# Antibody Fv designs against an acyl carrier protein

The target is an acyl carrier protein from Oscillospiraceae: MNHTETLEKLEKIFHDYKDDLKPGELKPETTFEELDFDSLDVVDLMMACEDEFGVQIPEDAELKTVQDLLNLIEKTEA

The starting Fv, numbered sequentially along each chain: VH: QVQLVQSGAEVKKPGSSVKVSCKASGYTSRYDLMNWVRQAPGQGLEWMGWILSVLDDTYYNPKFKGRVTITADKSTSTAYMELSSLRSEDTAVYYCARQRVGGPIEYWGQGTTVTVSS VL: DIVMTQSPDSLAVSLGERATINCRSSQSLVSRRRTIELEWYQQKPGQPPKLLIYKASTRASGVPDRFSGSGSGTDFTLTISSLQAEDVAVYYCFHRYRSRSTFGGGTKVEIK

Backbone model:
């Protein structure tokens, strides 16, 4: 799965957590904080991503931005 | 299934601290959330806060902020709740309560009675 | 902050009759995932609480079908369609909103 396809799937997942998320608003540099996501939202996203992409996100992962999540998903799928 | 076993009853003096432990056994998940809930005699349930071990994060009920510290030791599957500057109104049964993030609280400890006597 | 108000404080119901417990929130309880973060817990004397209902209307595993939950927005109801002796307990509604959780004040159910 290429970078663009991963980001499109992520945008769909994130829309479940922020229903006012506009198309294209989710960018790699977007932080979870600026989306007003708390730690519980981040864990929900981690679980949703593991289900969607068939991966297991490392426990020691430091997730602050969408790019951090993209990197983990694409690295694990490699 | 999960079992939560808490430390034994404690009698404390005002101004001191108490630290209650809660050991988890069985099928747990790294995405589990450990809550602490207390119940004063004849009163309702009062949520104190939680720890989310996967992100090393905590959240406290503002009523207790500054007096409550929730920690965990992953190597022993044990969570701790420490309440400082104890007062007589802190006399209660303290429960640990475990849930998966996004789900309900499914598992409760047996409770730990803390008595603060003047 | 969200305030959870339960009514009545206590309720006496004849065996086999319907018991109705209400929980009202100061704000809507729909999460950003568009689910209702409202749960009901049963507590019998000397025991820790037990989950009955989550997401306002879903029964937990092993909970008898005489227990049902309903409601949306700010008003929620727990119904015991035919009260049994073992249903004598205190019932609590419980809400999660973002990182914060709140119990209602509880409703004691007794046999009339």
């Amino acid at each position: 799965m290429n970078h663009t396809e991963t980001l499109e799937k992520l945008e769909k997942i994130f829309h479940d957590y922020k229903d006012d998320l506009k198309p294209g608003e989710l960018k790699p540099e977007t932080t979870f904080e600026e989306l007003d996501f708390d730690s519980l939202d981040v864990v929900d996203l981690m679980m949703a991503c593991e289900d969607e992409f068939g991966v297991q996100i490392p426990e020691d992962a430091e997730l602050k931005t969408v790019q951090d999540l993209l990197n983990l998903i694409e690295k694990t799928e490699a | 299934q999960v079992q939560l076993v808490q430390s034994g009853a404690e009698v404390k003096k005002p101004g001191s601290s108490v630290k209650v432990s809660c050991k988890a056994s069985g099928y747990t998940s790294r995405y589990d959330l450990m809550n602490w809930v207390r119940q004063a005699p004849g009163q309702g349930l009062e949520w104190m806060g939680w720890i989310l071990s996967v992100l090393d994060d905590t959240y406290y009920n503002p009523k207790f902020k500054g007096r409550v510290t929730i920690t965990a030791d992953k190597s022993t599957s044990t969570a701790y709740m420490e309440l400082s500057s104890l007062r007589s109104e802190d006399t209660a049964v303290y429960y640990c309560a475990r849930q998966r993030v996004g789900g309900p609280i499914e598992y409760w400890g047996q409770g730990t009675t803390v008595t603060v006597s003047s | 902050d969200i305030v959870m108000t339960q009514s009545p404080d206590s309720l006496a119901v004849s065996l086999g009759e319907r018991a109705t417990i209400n929980c009202r929130s100061s704000q809507s309880l729909v999460s950003r995932r568009r689910t209702i973060e409202l749960e009901w817990y049963q507590q019998k004397p000397g025991q820790p609480p037990k989950l009955l209902i989550y997401k306002a209307s879903t029964r937990a595993s092993g909970v008898p079908d005489r227990f049902s939950g309903s409601g949306s927005g700010t008003d929620f109801t727990l119904t015991i369609s035919s009260l049994q002796a073992e249903d004598v307990a205190v019932y609590y509604c419980f809400h999660r909103y973002r990182s914060r959780s709140t119990f209602g004040g509880g409703t004691k159910v007794e046999i009339k």

All structures and binding outcomes here are computed, not measured.

## VH R30->L + L55->M + R100->V

From what the model says, these mutations likely diminish binding. VH R30 forms a salt bridge with target E50 and a hydrogen bond to the I57 backbone; leucine can make neither and only rests against E59. VH M55 keeps the same partners, and VH 100 stays peripheral, making the lost polar contacts the likeliest cause.

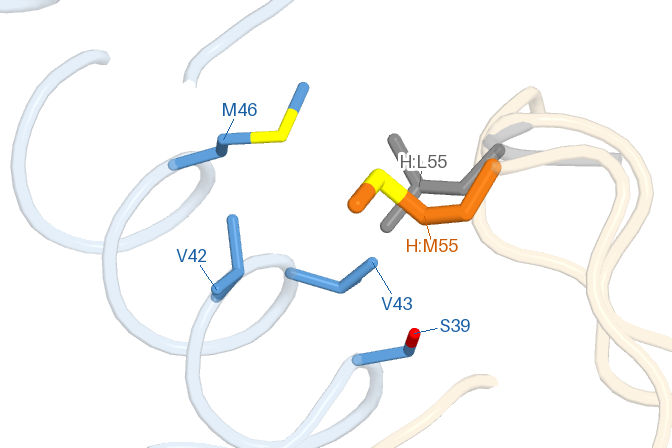
VH L55->M beside target S39, V42, V43 and M46, with the old side chain gray, the new one orange and target residues blue. Dashes in these pictures mark polar contacts in a single prediction; the description keeps to bonds found in a majority of the models.

## VH R30->K + D57->E + VL S99->L

The predicted effect is a tighter hold on the target. VH K30 keeps both of arginine's polar contacts and adds packing against target E59, while VH E57 still hydrogen-bonds to S39. VL L99 trades hydrogen bonds with D38 for packing against D38 and L40, plausibly extending the nonpolar contact. No mutation is isolated, and all three enter the parent sequence.

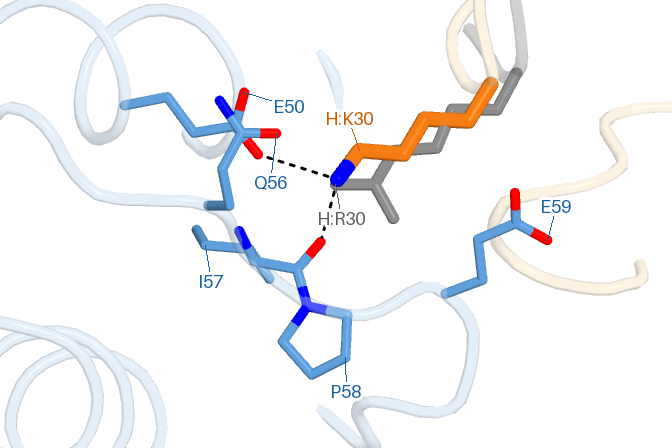
VH R30->K near target E50, I57 and E59.

## VH K30->L + Y31->D + VL R34->K

For this binder, the combination is expected to hinder binding severely. VH L30 again forfeits the bonds to target E50 and I57. VH Y31 lies across V43, M46 and M47 and hydrogen-bonds to E50, whereas aspartate reaches only M47 and brings negative charge to an acidic target. VL K34 retains the D19 salt bridge, which points toward the VH mutations.

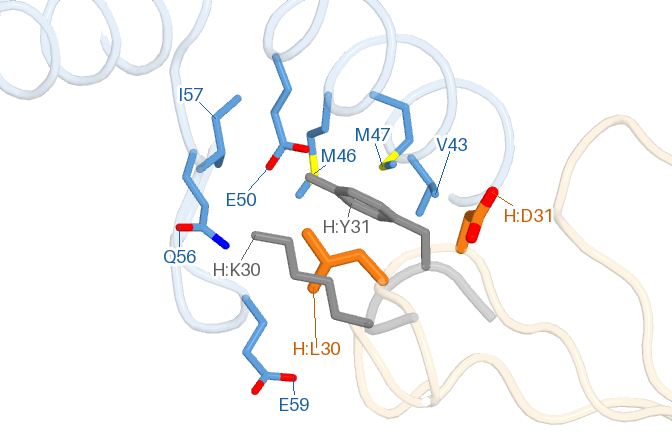
VH K30->L + Y31->D with target V43, M46, M47, E50 and I57.

## VH K30->R + E57->D + VL R32->K

This candidate is predicted to associate less readily than the parent sequence. Both VH reversions keep their contacts. VL R32 packs against target Y17 and F37, bonds to the Y17 and D36 backbones and pairs with D36 and D41; lysine merely grazes Y17 and D19. VL R98 also loses its D36 backbone bond. Keeping the charge evidently does not preserve this network.

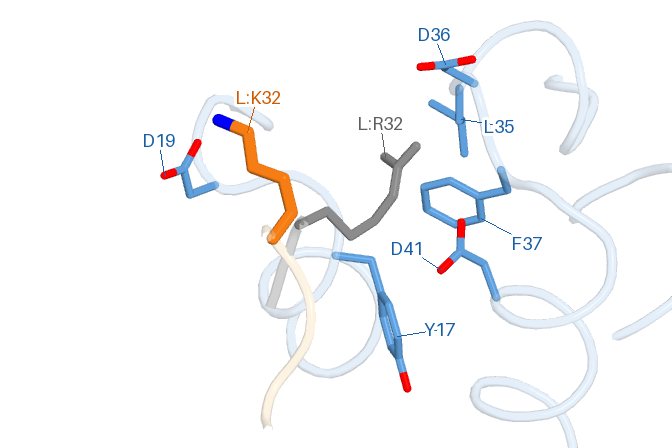
VL R32->K near target Y17, D19, D36, F37 and D41.

## VH L55->E + VL L99->P

The model suggests that this pair greatly diminishes binding. VH L55 sits against target S39 and V43, a largely nonpolar spot that glutamate abandons. VL P99 loses leucine's hold on D38 and L40. Nearby, VL R98 shifts from D36 to D41 and D44, and VL R32 loses its D36 salt bridge, so proline may be reshaping CDR-L3.

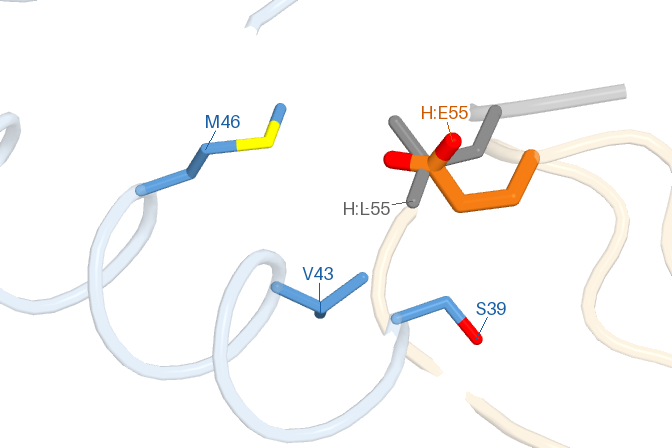
VH L55->E with target S39, V43 and M46.

## VH L52->H + VL R32->S + L99->I

The computed hold is far looser, and the complex has no reliable placement. In the parent sequence, VH L52 touches target V43, VL R32 engages Y17, D36, F37 and D41, and VL L99 covers D38 and L40. Added polarity, lost reach or altered branching could each contribute.

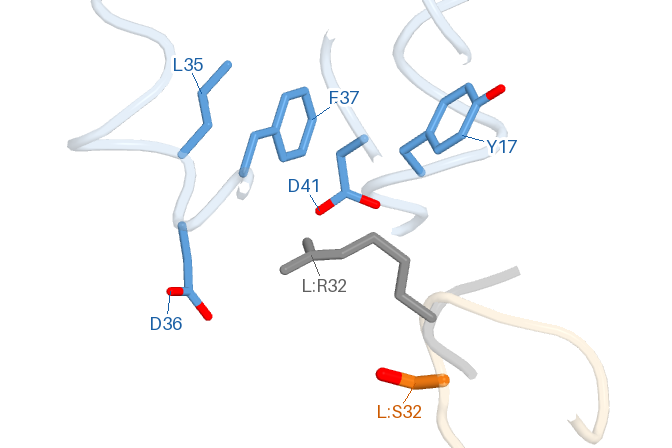
VL R32->S, overlaid on the parent sequence's pose, near target Y17, D36, F37 and D41.

## VH L55->W + VL R32->V + R33->K

These mutations are predicted to help binding. The larger VH W55 extends leucine's contact with target S39 and V43 to V42 and M46, probably burying more nonpolar surface. VL V32 gives up arginine's salt bridges but packs against D36 and F37 and makes a backbone-to-backbone bond with D19, so those bridges appear dispensable here. VL K33 keeps the contacts with Y17 and D44. The three carry forward together.

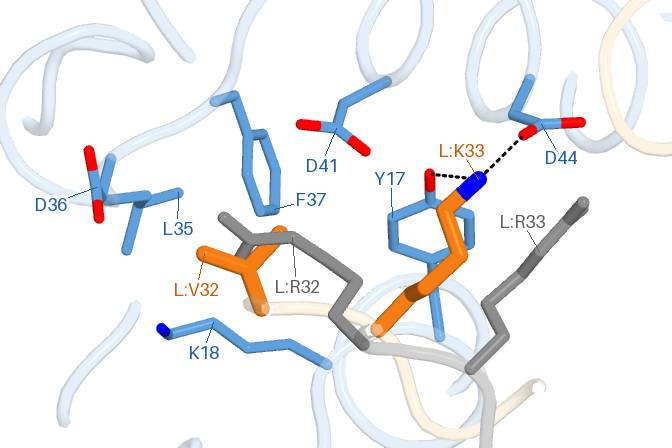
VL R32->V + R33->K with target Y17, D36, F37, D41 and D44.

## VH E57->R + R100->E + VL V32->A

This candidate is expected to associate much less readily, and the model cannot place it with confidence. The charge reversals affect VH E57, which bonds to target S39, and VH R100, which leans on M47. VL A32 offers less surface for D36 and F37. Glutamate at VH 100 could be repelled by the acidic target, but the causes cannot be separated.

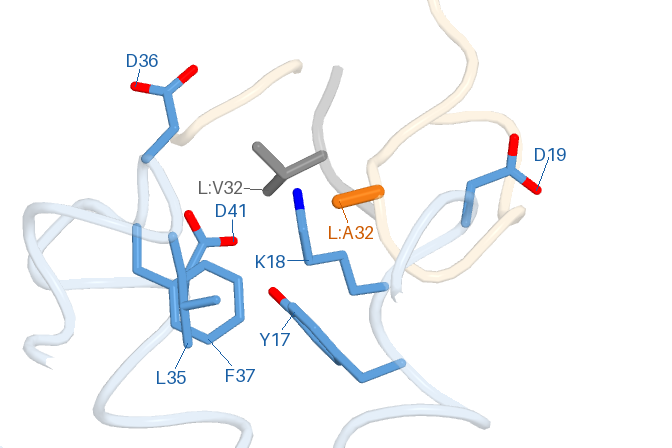
VL V32->A, overlaid on the parent sequence's pose, near target D19, D36 and F37.

## VH L52->I + VL R34->M + L99->Y

According to the model, binding likely falls sharply, with no dependable pose. VL R34 bonds to the backbone of target H15, D16 and Y17 and pairs with D19; methionine cannot reproduce the side-chain bonds. VH I52 changes the shape facing V43, and VL Y99 may crowd D38 and L40.

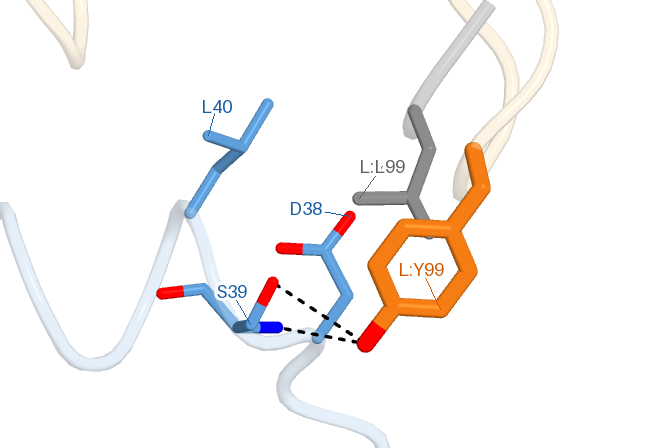
VL L99->Y beside target D38, S39 and L40.

## VH L52->K + R100->L + VL L99->S

The predicted grip is far looser, again without a settled pose. VH K52 puts a charge where leucine meets target V43, VH L100 removes one beside M47, and VL S99 gives up leucine's bulk at L40. Serine is compatible with a bound pose in the starting design, so it is unlikely to be the whole explanation.

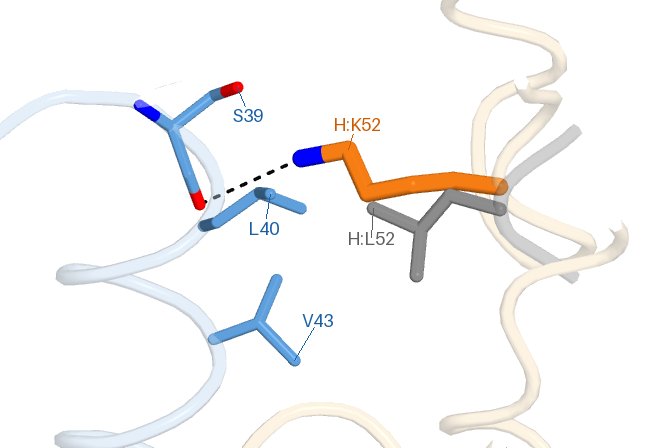
VH L52->K near target S39, L40 and V43.

## VH L33->V + VL R98->K

For this Fv, the pair is expected to hinder binding. Valine is shorter than VH L33 and scarcely reaches target L40. VL K98 keeps the D36 salt bridge but misses arginine's bond to the D36 backbone, and VH V101 slips off M47. Both mutations preserve chemical class yet seem to sacrifice reach.

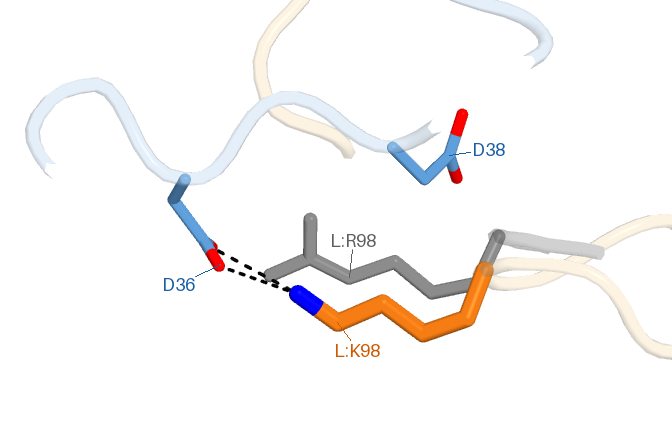
VL R98->K with target D36 and D38.

## VH Y31->V + L33->T + W50->F

The modelled candidate associates less readily than the parent sequence. VH V31 retains target V43 and M47 and adds I57, but loses M46 and E50. VH T33 hardly meets L40, though VH F50 still does. VH K30 also loses its E50 salt bridge. New contacts from VH W55 to I57 and P58 apparently do not compensate.

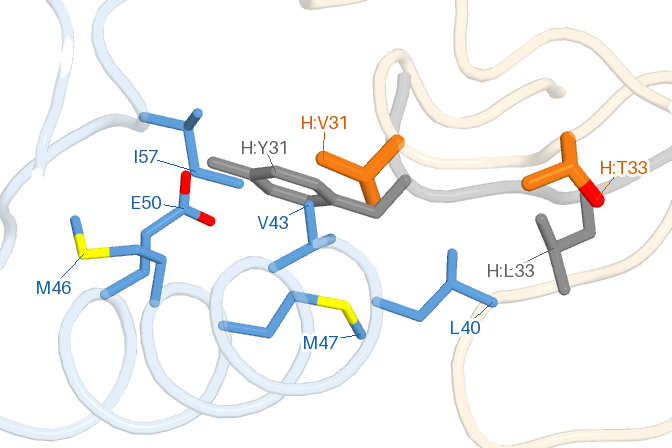
VH Y31->V + L33->T with target L40, V43, M46, M47, E50 and I57.

## VH K30->V + G102->Y + VL R34->Y

The model indicates that these mutations greatly diminish binding. VH V30 loses the bonds to target E50 and I57. VL Y34 hydrogen-bonds to D19 but lacks the salt bridge and backbone bonds of arginine. Those losses probably outweigh the gains of VH Y102, which packs against L40, D41 and D44 and bonds to D41, where glycine offers almost nothing.

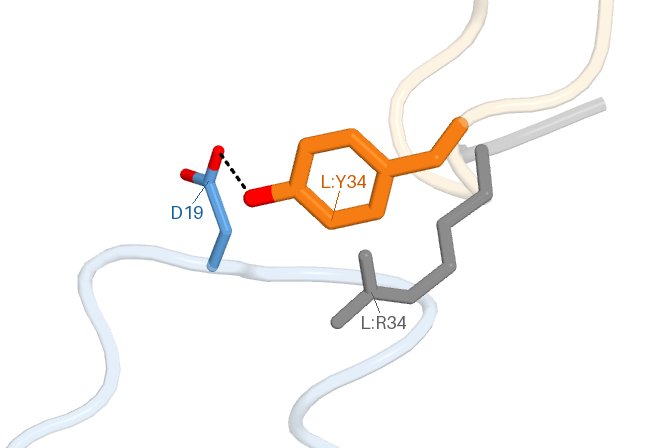
VL R34->Y beside target D19, with the parent sequence overlaid on the candidate's pose.

## VH L52->P + VL K33->L + R34->K

The expected hold is much looser, and no trustworthy pose emerges. VL L33 cannot form lysine's salt bridge with target D44, and VL K34 has fewer donors for the H15 and D16 backbone. Proline at VH 52, next to V43, may distort CDR-H2. Any of these could be responsible.

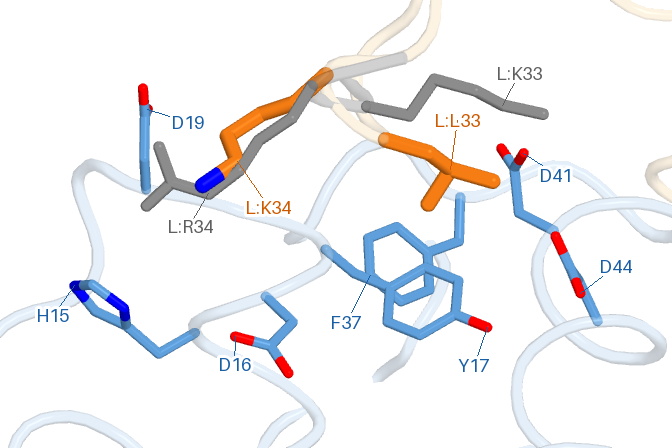
VL K33->L + R34->K near target H15, D16, Y17, D19 and D44.

## VH V54->L + VL A56->V

This pair is predicted to help binding. VH V54 touches only target E59, while the longer leucine also reaches M46, although VH L52 eases away from V43. VL 56 makes no lasting target contact with either side chain. The added packing is the likelier explanation, but an indirect VL effect remains possible. Both join the parent sequence.

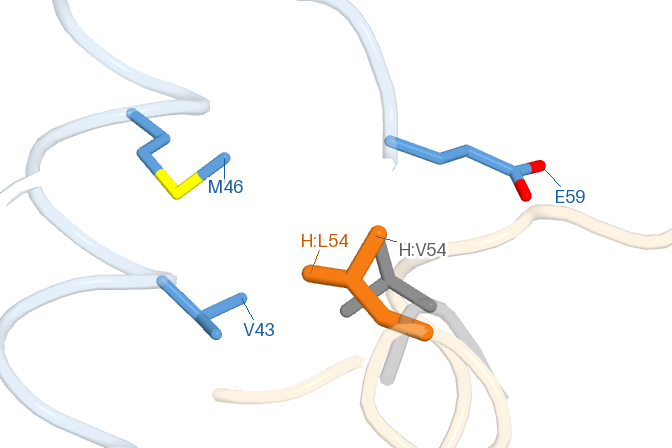
VH V54->L with target V43, M46 and E59.

## VH Y31->W + W55->T + G102->K

This candidate is computed to associate less readily. VH W31 covers the same target residues as tyrosine but lacks its hydrogen bond to E50. VH T55 vacates S39, V42, V43 and M46. VH K102 gains a D41 salt bridge and packs against L40 and D44, apparently too little to offset these losses and the broken backbone bonds of VL V32 and R34.

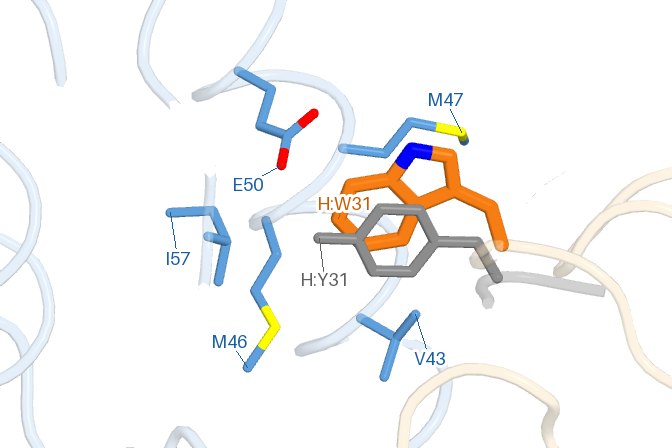
VH Y31->W with target V43, M46, M47 and E50.

## VH L52->V + V101->K + VL L99->Y

From what the model says, binding likely drops steeply, and the pose is unresolved. VH V101 nestles among target L40, V43 and M47, where burying lysine's charge should be costly. VH V52 shortens a side chain already marginal to the interface, and VL Y99 again adds bulk beside D38 and L40.

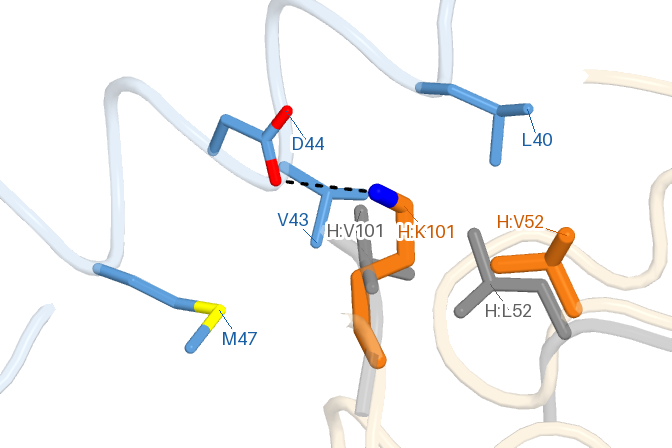
VH V101->K + L52->V near target L40, V43, D44 and M47.

## VH L54->I + V101->L

The predicted hold is looser. VH I54 touches target E59 but not M46, just as valine does, suggesting that leucine's shape matters. VH L101 keeps L40, V43 and M47 and adds D44, while VH R100 loses M47. Extra bulk at VH 101 brings no evident benefit in this pairing.

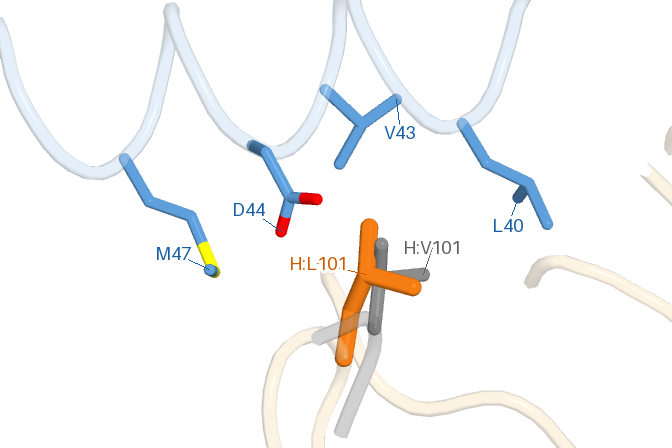
VH V101->L with target L40, V43, D44 and M47.

## The final design and what the target wants

The best design carries VH R30->K + V54->L + L55->W + D57->E and VL R32->V + R33->K + A56->V + S99->L. It is predicted to bind far better than the starting design, with a confidently modelled interface.

Final sequence: VH: QVQLVQSGAEVKKPGSSVKVSCKASGYTSKYDLMNWVRQAPGQGLEWMGWILSLWDETYYNPKFKGRVTITADKSTSTAYMELSSLRSEDTAVYYCARQRVGGPIEYWGQGTTVTVSS VL: DIVMTQSPDSLAVSLGERATINCRSSQSLVSVKRTIELEWYQQKPGQPPKLLIYKVSTRASGVPDRFSGSGSGTDFTLTISSLQAEDVAVYYCFHRYRLRSTFGGGTKVEIK

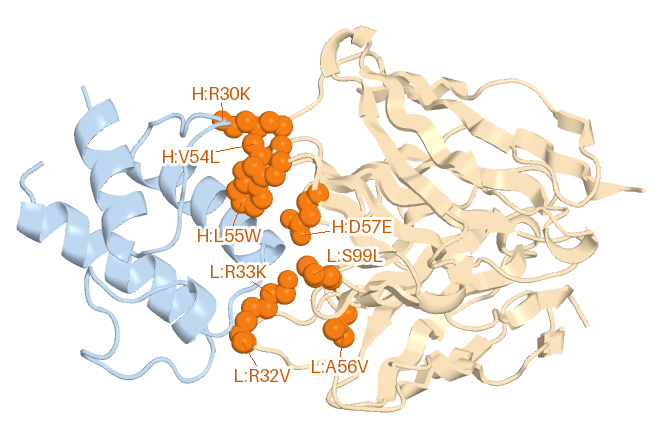
The final complex, with the target pale blue, the binder pale orange and side chains that differ from the start as orange spheres.

The predictions favor nonpolar coverage of target L40, V42, V43, M46 and M47. Tyrosine at VH 31 combines packing with a bond to E50, leucine at VH 54 and tryptophan at VH 55 reach M46, and valine fits VH 101. VH L33, VH W50 and VL L99 cover L40.

Around that patch, they favor positive side chains facing target acids: VH K30 at E50, VH K74 at E59, VL K33 at D44, VL R34 at D19 and VL R98 at D36. Arginine seems useful at the last two because it also bonds to target backbone. Charge is not needed everywhere, since valine serves at VL 32 and glutamate at VH 57 bonds to S39. VL E37 sits near target D44, a possible repulsion that remains untested.

The predictions disfavor charged or smaller residues on the nonpolar patch, uncharged residues at VH 30 and replacements for VL R34. Every candidate that mutates VH L52 also loses a reliable pose, which its modest contacts do not explain; it may support the loop. Because every candidate combines mutations, these preferences are inferences about individual positions.